# Fitting a nanobody to a barstar domain

How does a binder hold a surface where oily side chains, charged groups and exposed backbone lie side by side? Covering the oily parts is favorable, but each polar group taken out of water needs a new partner. That is the problem posed by the strands, loops and helix of this site on a barstar (barnase inhibitor) domain-containing protein from Bacteroidaceae.

Target sequence: MKGIFFVENSNEYRAPDTYLAYVSPVDDVQDLYVKLAETLDFPNYFGENWDALIDFYRDFTWIEQKAIVIFHENLSGLSDLELEKYLGCVLICLDTWSDGLEHCISFVFSHQDERRIFHILSDKMNEMRNV

Starting nanobody: QVQLQESGGGLEQPGGSLRLSCATSGVLSDLDAVGWYRQAPGKQRELVATFLSDGTTIYADFVEGRFTISRDNAKNTVYLQMNGLRPEDTAVYYCHAQEPYGKGIVYVHYWGQGTQVTVSS

This is the structural model for those sequences.
């Protein structure tokens, strides 16, 4: 899946000409919502649920930069079910912006989360292909 | 399979410059990412700079504007221009590539053998 990248360790990063949204280690899903809203500078009230997050992930009109990178340092604080739901939002986001016209979206994850993320994404892609 | 060959490492003085090169056997535009990692003795390997598939560049914060990643798609070569070198930049520098496998959900990581950069006082 284009738009997903893994890094081997946790440093702060910079991306010239890019909106870089950095998410520090997440303790739970509530912490994820708070950190995403802060780093992406959500312009309106955020209802702190997956449907509300999807609405912001499909919008991005408040971000001027074409390239947006969402960096996750560590997602081990999420249960497998919570991570599955979040990765569902990630896939919707990547699909929404797949033509690269108004925005280009990339998600950067830690290699420490790679096995969990790969397992979940592999299952979701298999479900989609079997429809 | 993607093969990666680094060159350009060496010994430098603090404040000096080096330019690292990475020749790839694959087409650069087909890779999801291509860039540079480093590993100092006793430390974990860490990202220095990389291109993402859309041409976005990412730099570790410790670079502090001293290094610049670039590429030549016609030569399938990625470069790291290293200026303002410091003793803490002493490490083995590895070229890294990531590409999709199968239906694009599984990733394969490729690593070069590394080139030594030494910055002495």
């Amino acid at each position: 899946m284009k738009g997903i990248f893994f890094v081997e360790n946790s440093n702060e990063y910079r991306a010239p000409d890019t909106y870089l949204a950095y998410v520090s280690p997440v303790d739970d899903v509530q912490d994820l919502y708070v950190k995403l809203a802060e780093t992406l500078d959500f312009p309106n009230y955020f209802g702190e649920n997956w449907d509300a997050l999807i609405d912001f992930y499909r919008d991005f009109t408040w971000i001027e930069q074409k390239a947006i990178v969402i960096f996750h340092e560590n997602l081990s604080g999420l249960s497998d079910l919570e991570l599955e739901k979040y990765l569902g939002c990630v896939l919707i986001c990547l699909d929404t912006w797949s033509d690269g016209l108004e925005h280009c979206i990339s998600f950067v994850f830690s290699h420490q989360d790679e096995r969990r993320i790969f397992h979940i994404l592999s299952d979701k892609m298999n479900e989609m292909r079997n429809v | 399979q993607v093969q990666l060959q680094e060159s350009g490492g060496g010994l430098e003085q603090p404040g000096g410059s080096l330019r690292l090169s990475c020749a790839t056997s694959g087409v650069l535009s087909d890779l999801d990412a291509v860039g540079w990692y480093r590993q100092a003795p006793g430390k974990q390997r860490e990202l220095v700079a990389t291109f993402l598939s859309d041409g976005t560049t990412i730099y570790a914060d410790f670079v502090e504007g001293r290094f610049t990643i670039s590429r030549d798609n016609a030569k399938n070569t990625v470069y790291l221009q290293m200026n303002g070198l410091r003793p803490e930049d002493t490490a083995v520098y590895y070229c890294h590539a990531q590409e999709p496998y199968g239906k694009g959900i599984v990733y394969v990581h490729y690593w070069g053998q590394g080139t030594q950069v030494t910055v002495s006082s």

Nothing here is measured: the structures are computed, and each change in binding reflects how a prediction rates that variant's interface. Numbering is sequential along each chain, with no antibody scheme.

At the start, the binder's Ala33, Thr50, Leu52, His96 and Gln98 surround target Phe5. Its framework and CDR2 loop meet target Tyr13, while CDR3 reaches the helix bearing target Phe118. Each step mutates the best design so far, called the template.

## 1. T56W/K103Y

Thr56 in CDR2 rests against target Thr18, and Lys103 in CDR3 only grazes target Arg129. What happens when T56W/K103Y makes both aromatic?

Predicted affinity decreases sharply, and the starting design remains the template. The variant cannot be placed on the target with confidence, so there are no new contacts to interpret. The added bulk may be hard to accommodate, but either mutation could be responsible.

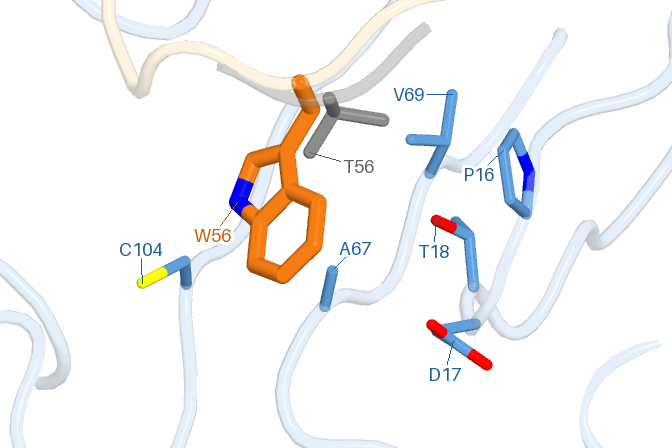
T56W near target Pro16, Thr18, Ala67 and Val69, with the old side chain gray, the new one orange and target residues blue. In every panel, a dashed line is a polar contact in that particular model; the discussion ignores those that don't recur across predictions.

## 2. D32E

Asp32 in CDR1 hardly reaches target Met1 and Lys2. Does D32E, which keeps the charge and adds a methylene, make a difference?

Predicted binding is stronger, and D32E joins the template. Glu32 lies along the target from Lys2 to Phe5 and hydrogen bonds to the backbone of Gly3 and Ile4. The binder's Ser29 and Pro100 also engage target Lys2, and its Tyr101 meets target Leu121. The extra length probably lets the carboxylate reach backbone NH groups that aspartate cannot.

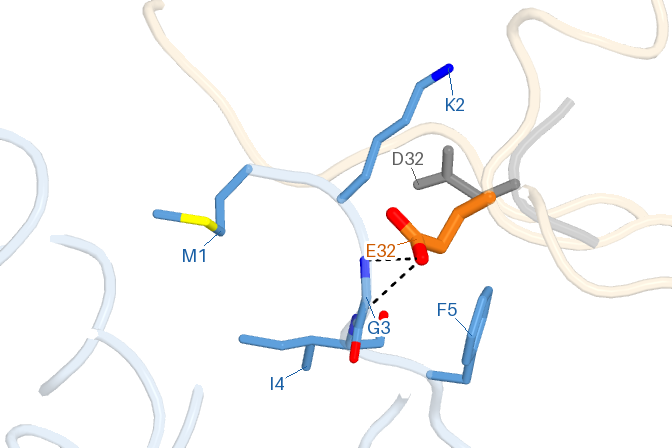
D32E beside the target stretch from Met1 to Phe5.

## 3. T57Y

Thr57 in CDR2 brushes target Arg14, Ala15 and Pro16. Aromatic rings often stack against proline, so what does T57Y do?

The variant scores far below the template and is set aside. Tyr57 does settle against target Pro16, and binder Asp54 gains a hydrogen bond to target Ser106. These contacts do not explain the loss, a reminder that touching more need not improve the prediction.

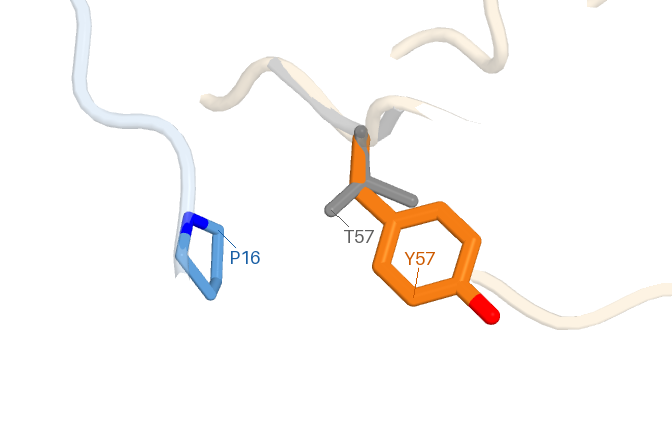
T57Y next to target Pro16.

## 4. T56H

What if T56H alone replaces the threonine that leans on target Thr18?

The modelled interaction gets weaker, so Thr56 stays. His56 contacts target Ala67 and Val69 instead. A polar ring may be a poor match for those nonpolar side chains, whereas compact threonine seems to fit beside target Thr18.

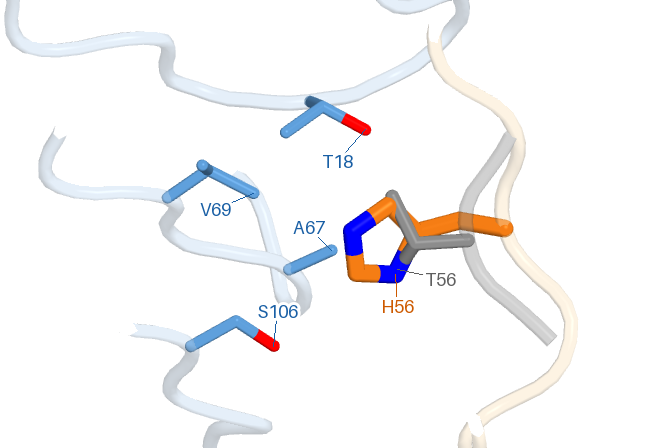
T56H among target Thr18, Ala67, Val69 and Ser106.

## 5. H109Y

His109 in CDR3 hydrogen bonds to Glu114 on the target helix. Can tyrosine, another hydrogen bond donor, take over in H109Y?

Predicted binding is much weaker, and the template keeps histidine. Tyr109 preserves the bond and lies against target His111 and Glu114, but the binder's Ser29 and Glu32 lose their bonds to target Lys2 and Gly3. The longer side chain may shift the binder enough to loosen CDR1.

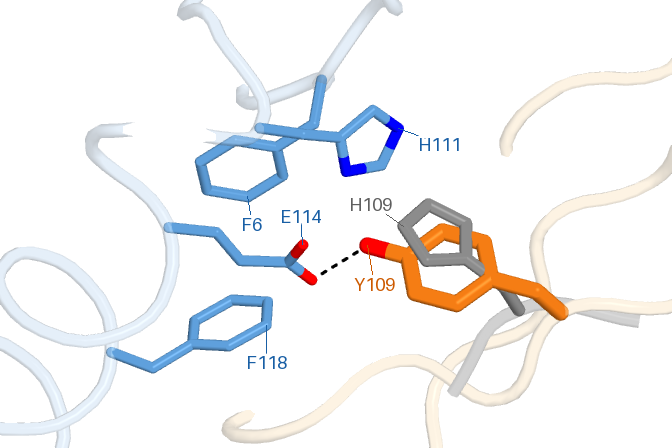
H109Y with target Phe6, His111, Glu114 and Phe118.

## 6. E32Q

Binder Glu32 runs along target Lys2 to Phe5, bonding to the backbone there. Does its charge matter, given that E32Q retains nearly the same shape?

Predicted affinity decreases, so Glu32 stays. Gln32 touches target Lys2 and Phe5 without the backbone bonds, and binder Ser29 loses its bond to Lys2, although CDR3 gains some contacts. A carboxylate is probably a better acceptor than a neutral amide here, especially near a lysine.

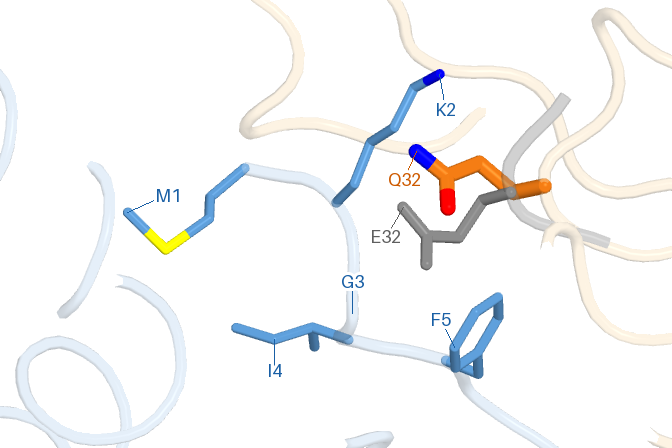
E32Q alongside target Met1 through Phe5.

## 7. T57Q/V106G

Binder Thr57 skims target Arg14 to Pro16, and Val106 in CDR3 now has only faint contact with target Phe118. What comes of changing both with T57Q/V106G?

This variant scores above the template, and both mutations are carried forward. Gln57 and Gly106 remain just as peripheral, while binder Tyr107 trades contact with target Phe118 for Ile4. Glycine may let CDR3 settle differently, but the contacts offer little explanation, and neither mutation can be credited alone.

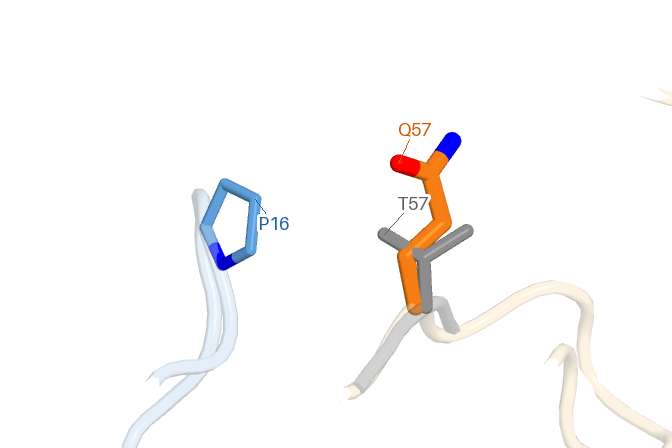
T57Q beside target Pro16.

## 8. L52Y/G104I

Leu52 in CDR2 sits against target Phe5, whereas Gly104 in CDR3 has no lasting partner on the target. How does the interface respond to the larger side chains of L52Y/G104I?

The modelled interaction gets far weaker, and neither mutation is kept. No reliable arrangement of the complex emerges. Tyrosine might crowd target Phe5, or isoleucine might prevent a bend that glycine allows; this step cannot separate the two.

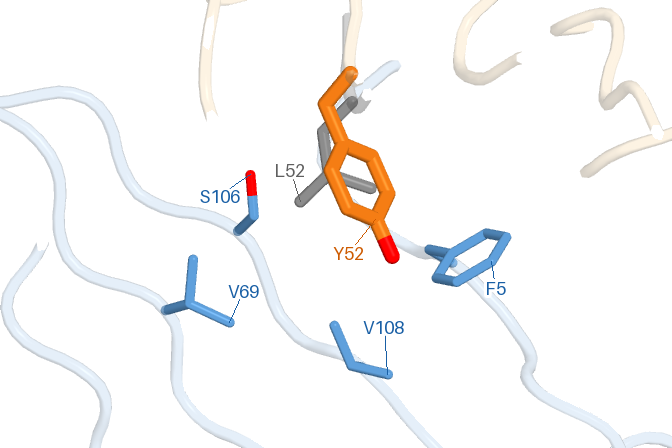
L52Y, with the variant laid onto the earlier design's pose, near target Phe5, Val69, Ser106 and Val108.

## 9. T50I

Thr50 in CDR2 also touches target Phe5. Is a more hydrophobic side chain, through T50I, a better neighbor for that ring?

Predicted binding is weaker, leaving the template unchanged. Ile50 has no consistent target contact, and binder Glu32 loses its packing against target Gly3 and Ile4. The space beside Phe5 may be too tight for isoleucine, however suitable its chemistry looks.

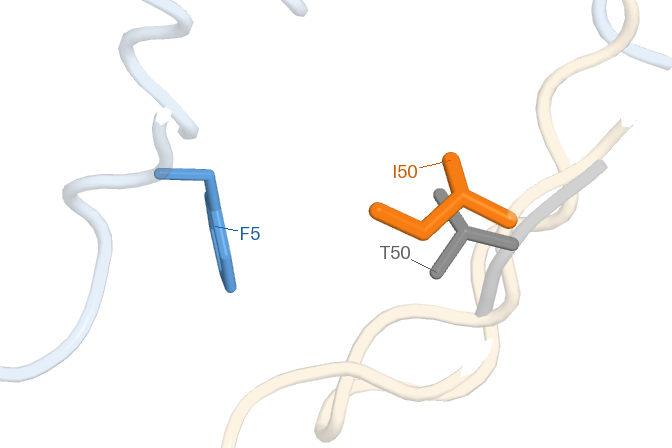
T50I with target Phe5.

## 10. I105P

In the template, Ile105 of CDR3 makes only glancing contact with target Phe118. What follows when I105P constrains the backbone here?

Predicted affinity increases, and Pro105 enters the template. Proline itself is no more engaged with Phe118. However, binder Tyr101 gains contacts with target Met1 and Ser122, and binder Tyr107 gains target Glu114 while losing Ile4. Proline probably acts indirectly, favoring a loop shape that presents these tyrosines to the helix.

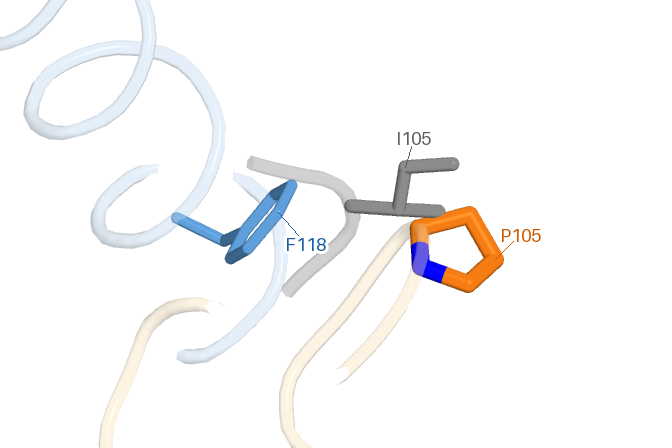
I105P near target Phe118.

## 11. T56V/Y101A

Binder Thr56 still meets target Thr18. Binder Tyr101 nestles among target Met1, Phe118, Leu121, Ser122 and Met125, with hydrogen bonds to the backbone of Met1 and Ser122. What is the effect of T56V/Y101A?

The pair scores far below the template and is dropped. Ala101 scarcely reaches target Met1, and Val56 only brushes target Thr18, Ala67 and Val69. Uncovering the helix's hydrophobic patch is a plausible cause, though the loss of threonine's hydroxyl may also contribute.

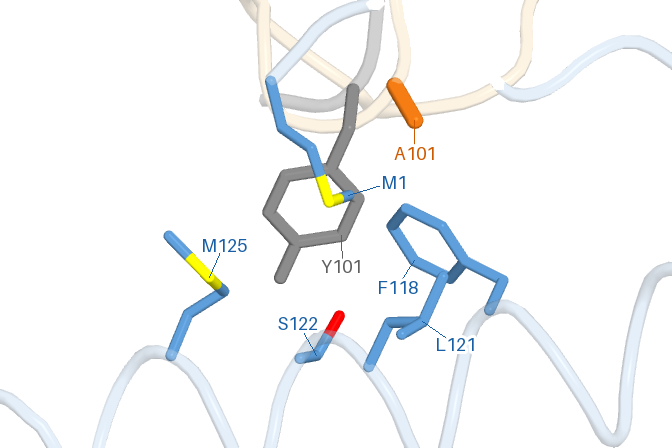
Y101A with target Met1, Phe118, Leu121, Ser122 and Met125.

## 12. E32N/D54N

Binder Glu32 now contacts target Lys2 and bonds to the backbone of Gly3, while Asp54 in CDR2 touches target Cys104. What if E32N/D54N turns both acids into amides?

The modelled interaction gets weaker, so both acids stay. Asn32 bonds to the backbone of target Ile4 and touches Phe5; Asn54 keeps target Cys104 and adds a bond to Ser106. Meanwhile binder Ser29 loses its bond to target Lys2, and binder Asp61 its salt bridge to target Arg14. Those losses may outweigh the gains, with neither mutation singled out.

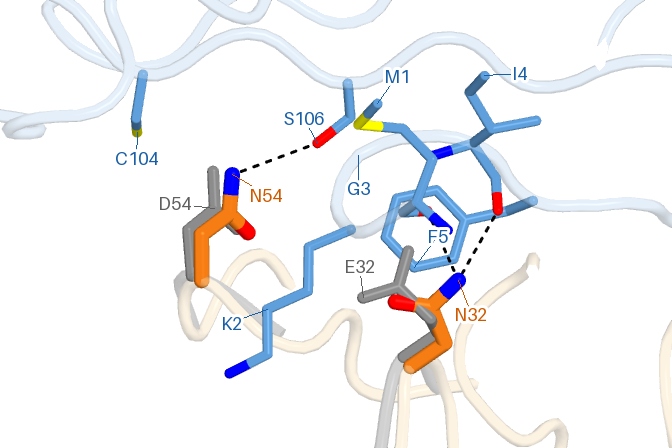
E32N/D54N with target Met1 through Phe5, Cys104 and Ser106.

## 13. S29K

Ser29 in CDR1 hydrogen bonds through its backbone to target Lys2. Does it matter if S29K puts a positive charge there?

Predicted affinity is about the same, and the template retains serine. Lys29 makes the same bond, presumably because a backbone interaction asks little of the side chain.

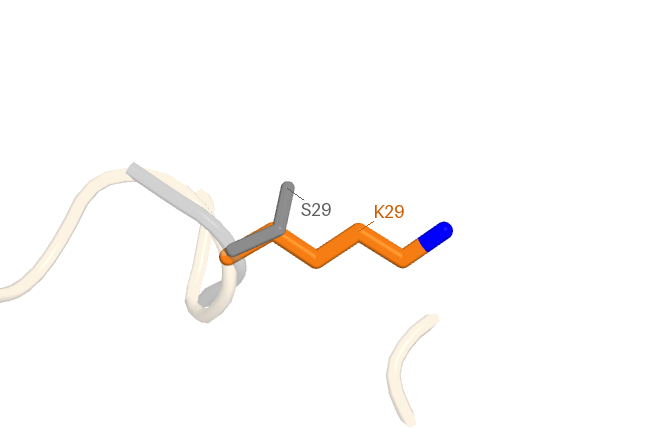
S29K, with no target residue close enough to be drawn.

## 14. D30S

Next door in the binder, Asp30 only just reaches target Lys2. What happens when D30S removes its negative charge?

Predicted binding is essentially unchanged, and Asp30 stays. Ser30 makes similarly faint contact, while binder Glu46 loses its bond to target Asn11. A charge at this rim position apparently contributes little.

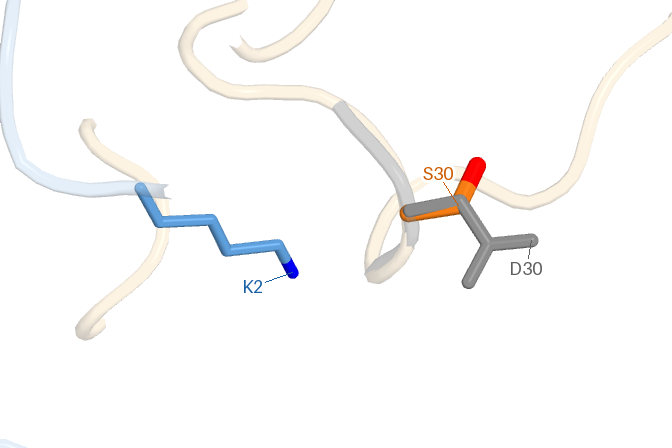
D30S near target Lys2.

## 15. E32I

Binder Glu32 lies against target Lys2 and bonds to the backbone of Gly3, with Phe5 nearby. Would the hydrophobic side chain of E32I suit this spot?

Predicted affinity decreases, and glutamate is retained. Ile32 touches target Lys2 and Phe5, but its side chain cannot hydrogen bond. The binder's Ser29, Glu46 and Gln98 also lose bonds to the target. Nonpolar contact seems unable to replace the polar network.

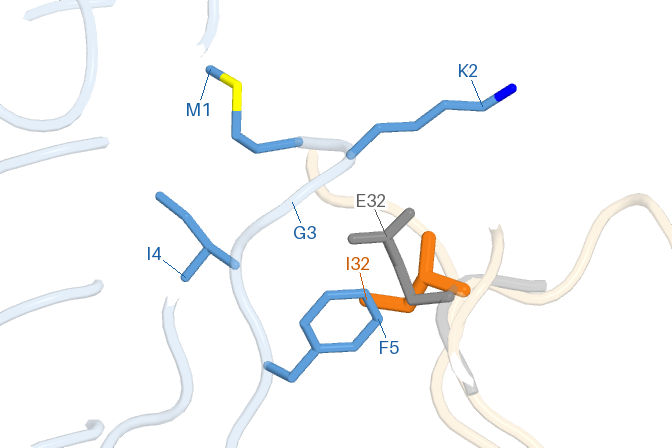
E32I beside target Met1 through Phe5.

## What does this target want from a binder?

The best design carries D32E/T57Q/I105P/V106G. Its predicted binding is much stronger than that of the starting nanobody, and its interface is modelled with confidence.

Final sequence: QVQLQESGGGLEQPGGSLRLSCATSGVLSDLEAVGWYRQAPGKQRELVATFLSDGTQIYADFVEGRFTISRDNAKNTVYLQMNGLRPEDTAVYYCHAQEPYGKGPGYVHYWGQGTQVTVSS

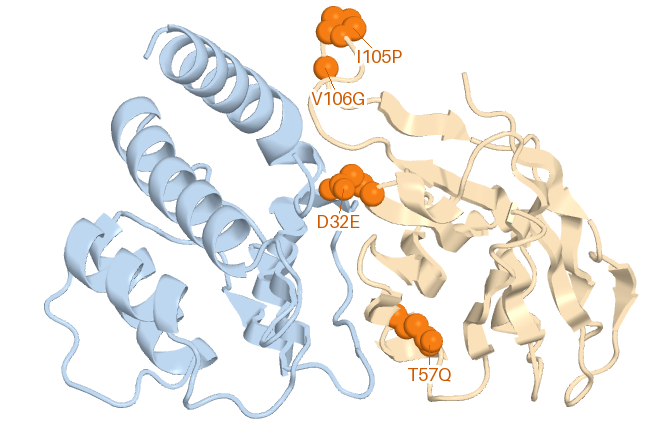
The whole final complex, with the target pale blue, the binder pale orange and the side chains that differ from the start as orange spheres.

The predictions favor glutamate at binder position 32, apparently for its combined reach and charge at the target's N-terminal backbone. Against the helix, they favor Tyr101 over the hydrophobic patch and His109 opposite target Glu114, with Tyr107 alongside and Pro105 probably shaping the loop. Gln57 and Gly106 are supported only as a pair.

The binder's Ala33, Leu52 and Gln98 cover target Phe5, its Leu47, Ile58 and Ala60 give target Tyr13 nonpolar neighbors, and its Asp61 pairs with target Arg14, though none of these is varied alone. Binder positions 29 and 30 appear tolerant.

The predictions also favor compact threonines at binder positions 50 and 56. They argue against tyrosine at 57 or 109, a neutral residue at 32, and the bulky pairs T56W/K103Y and L52Y/G104I. Overall, they reward accurate polar reach and a well-placed CDR3 more than added bulk.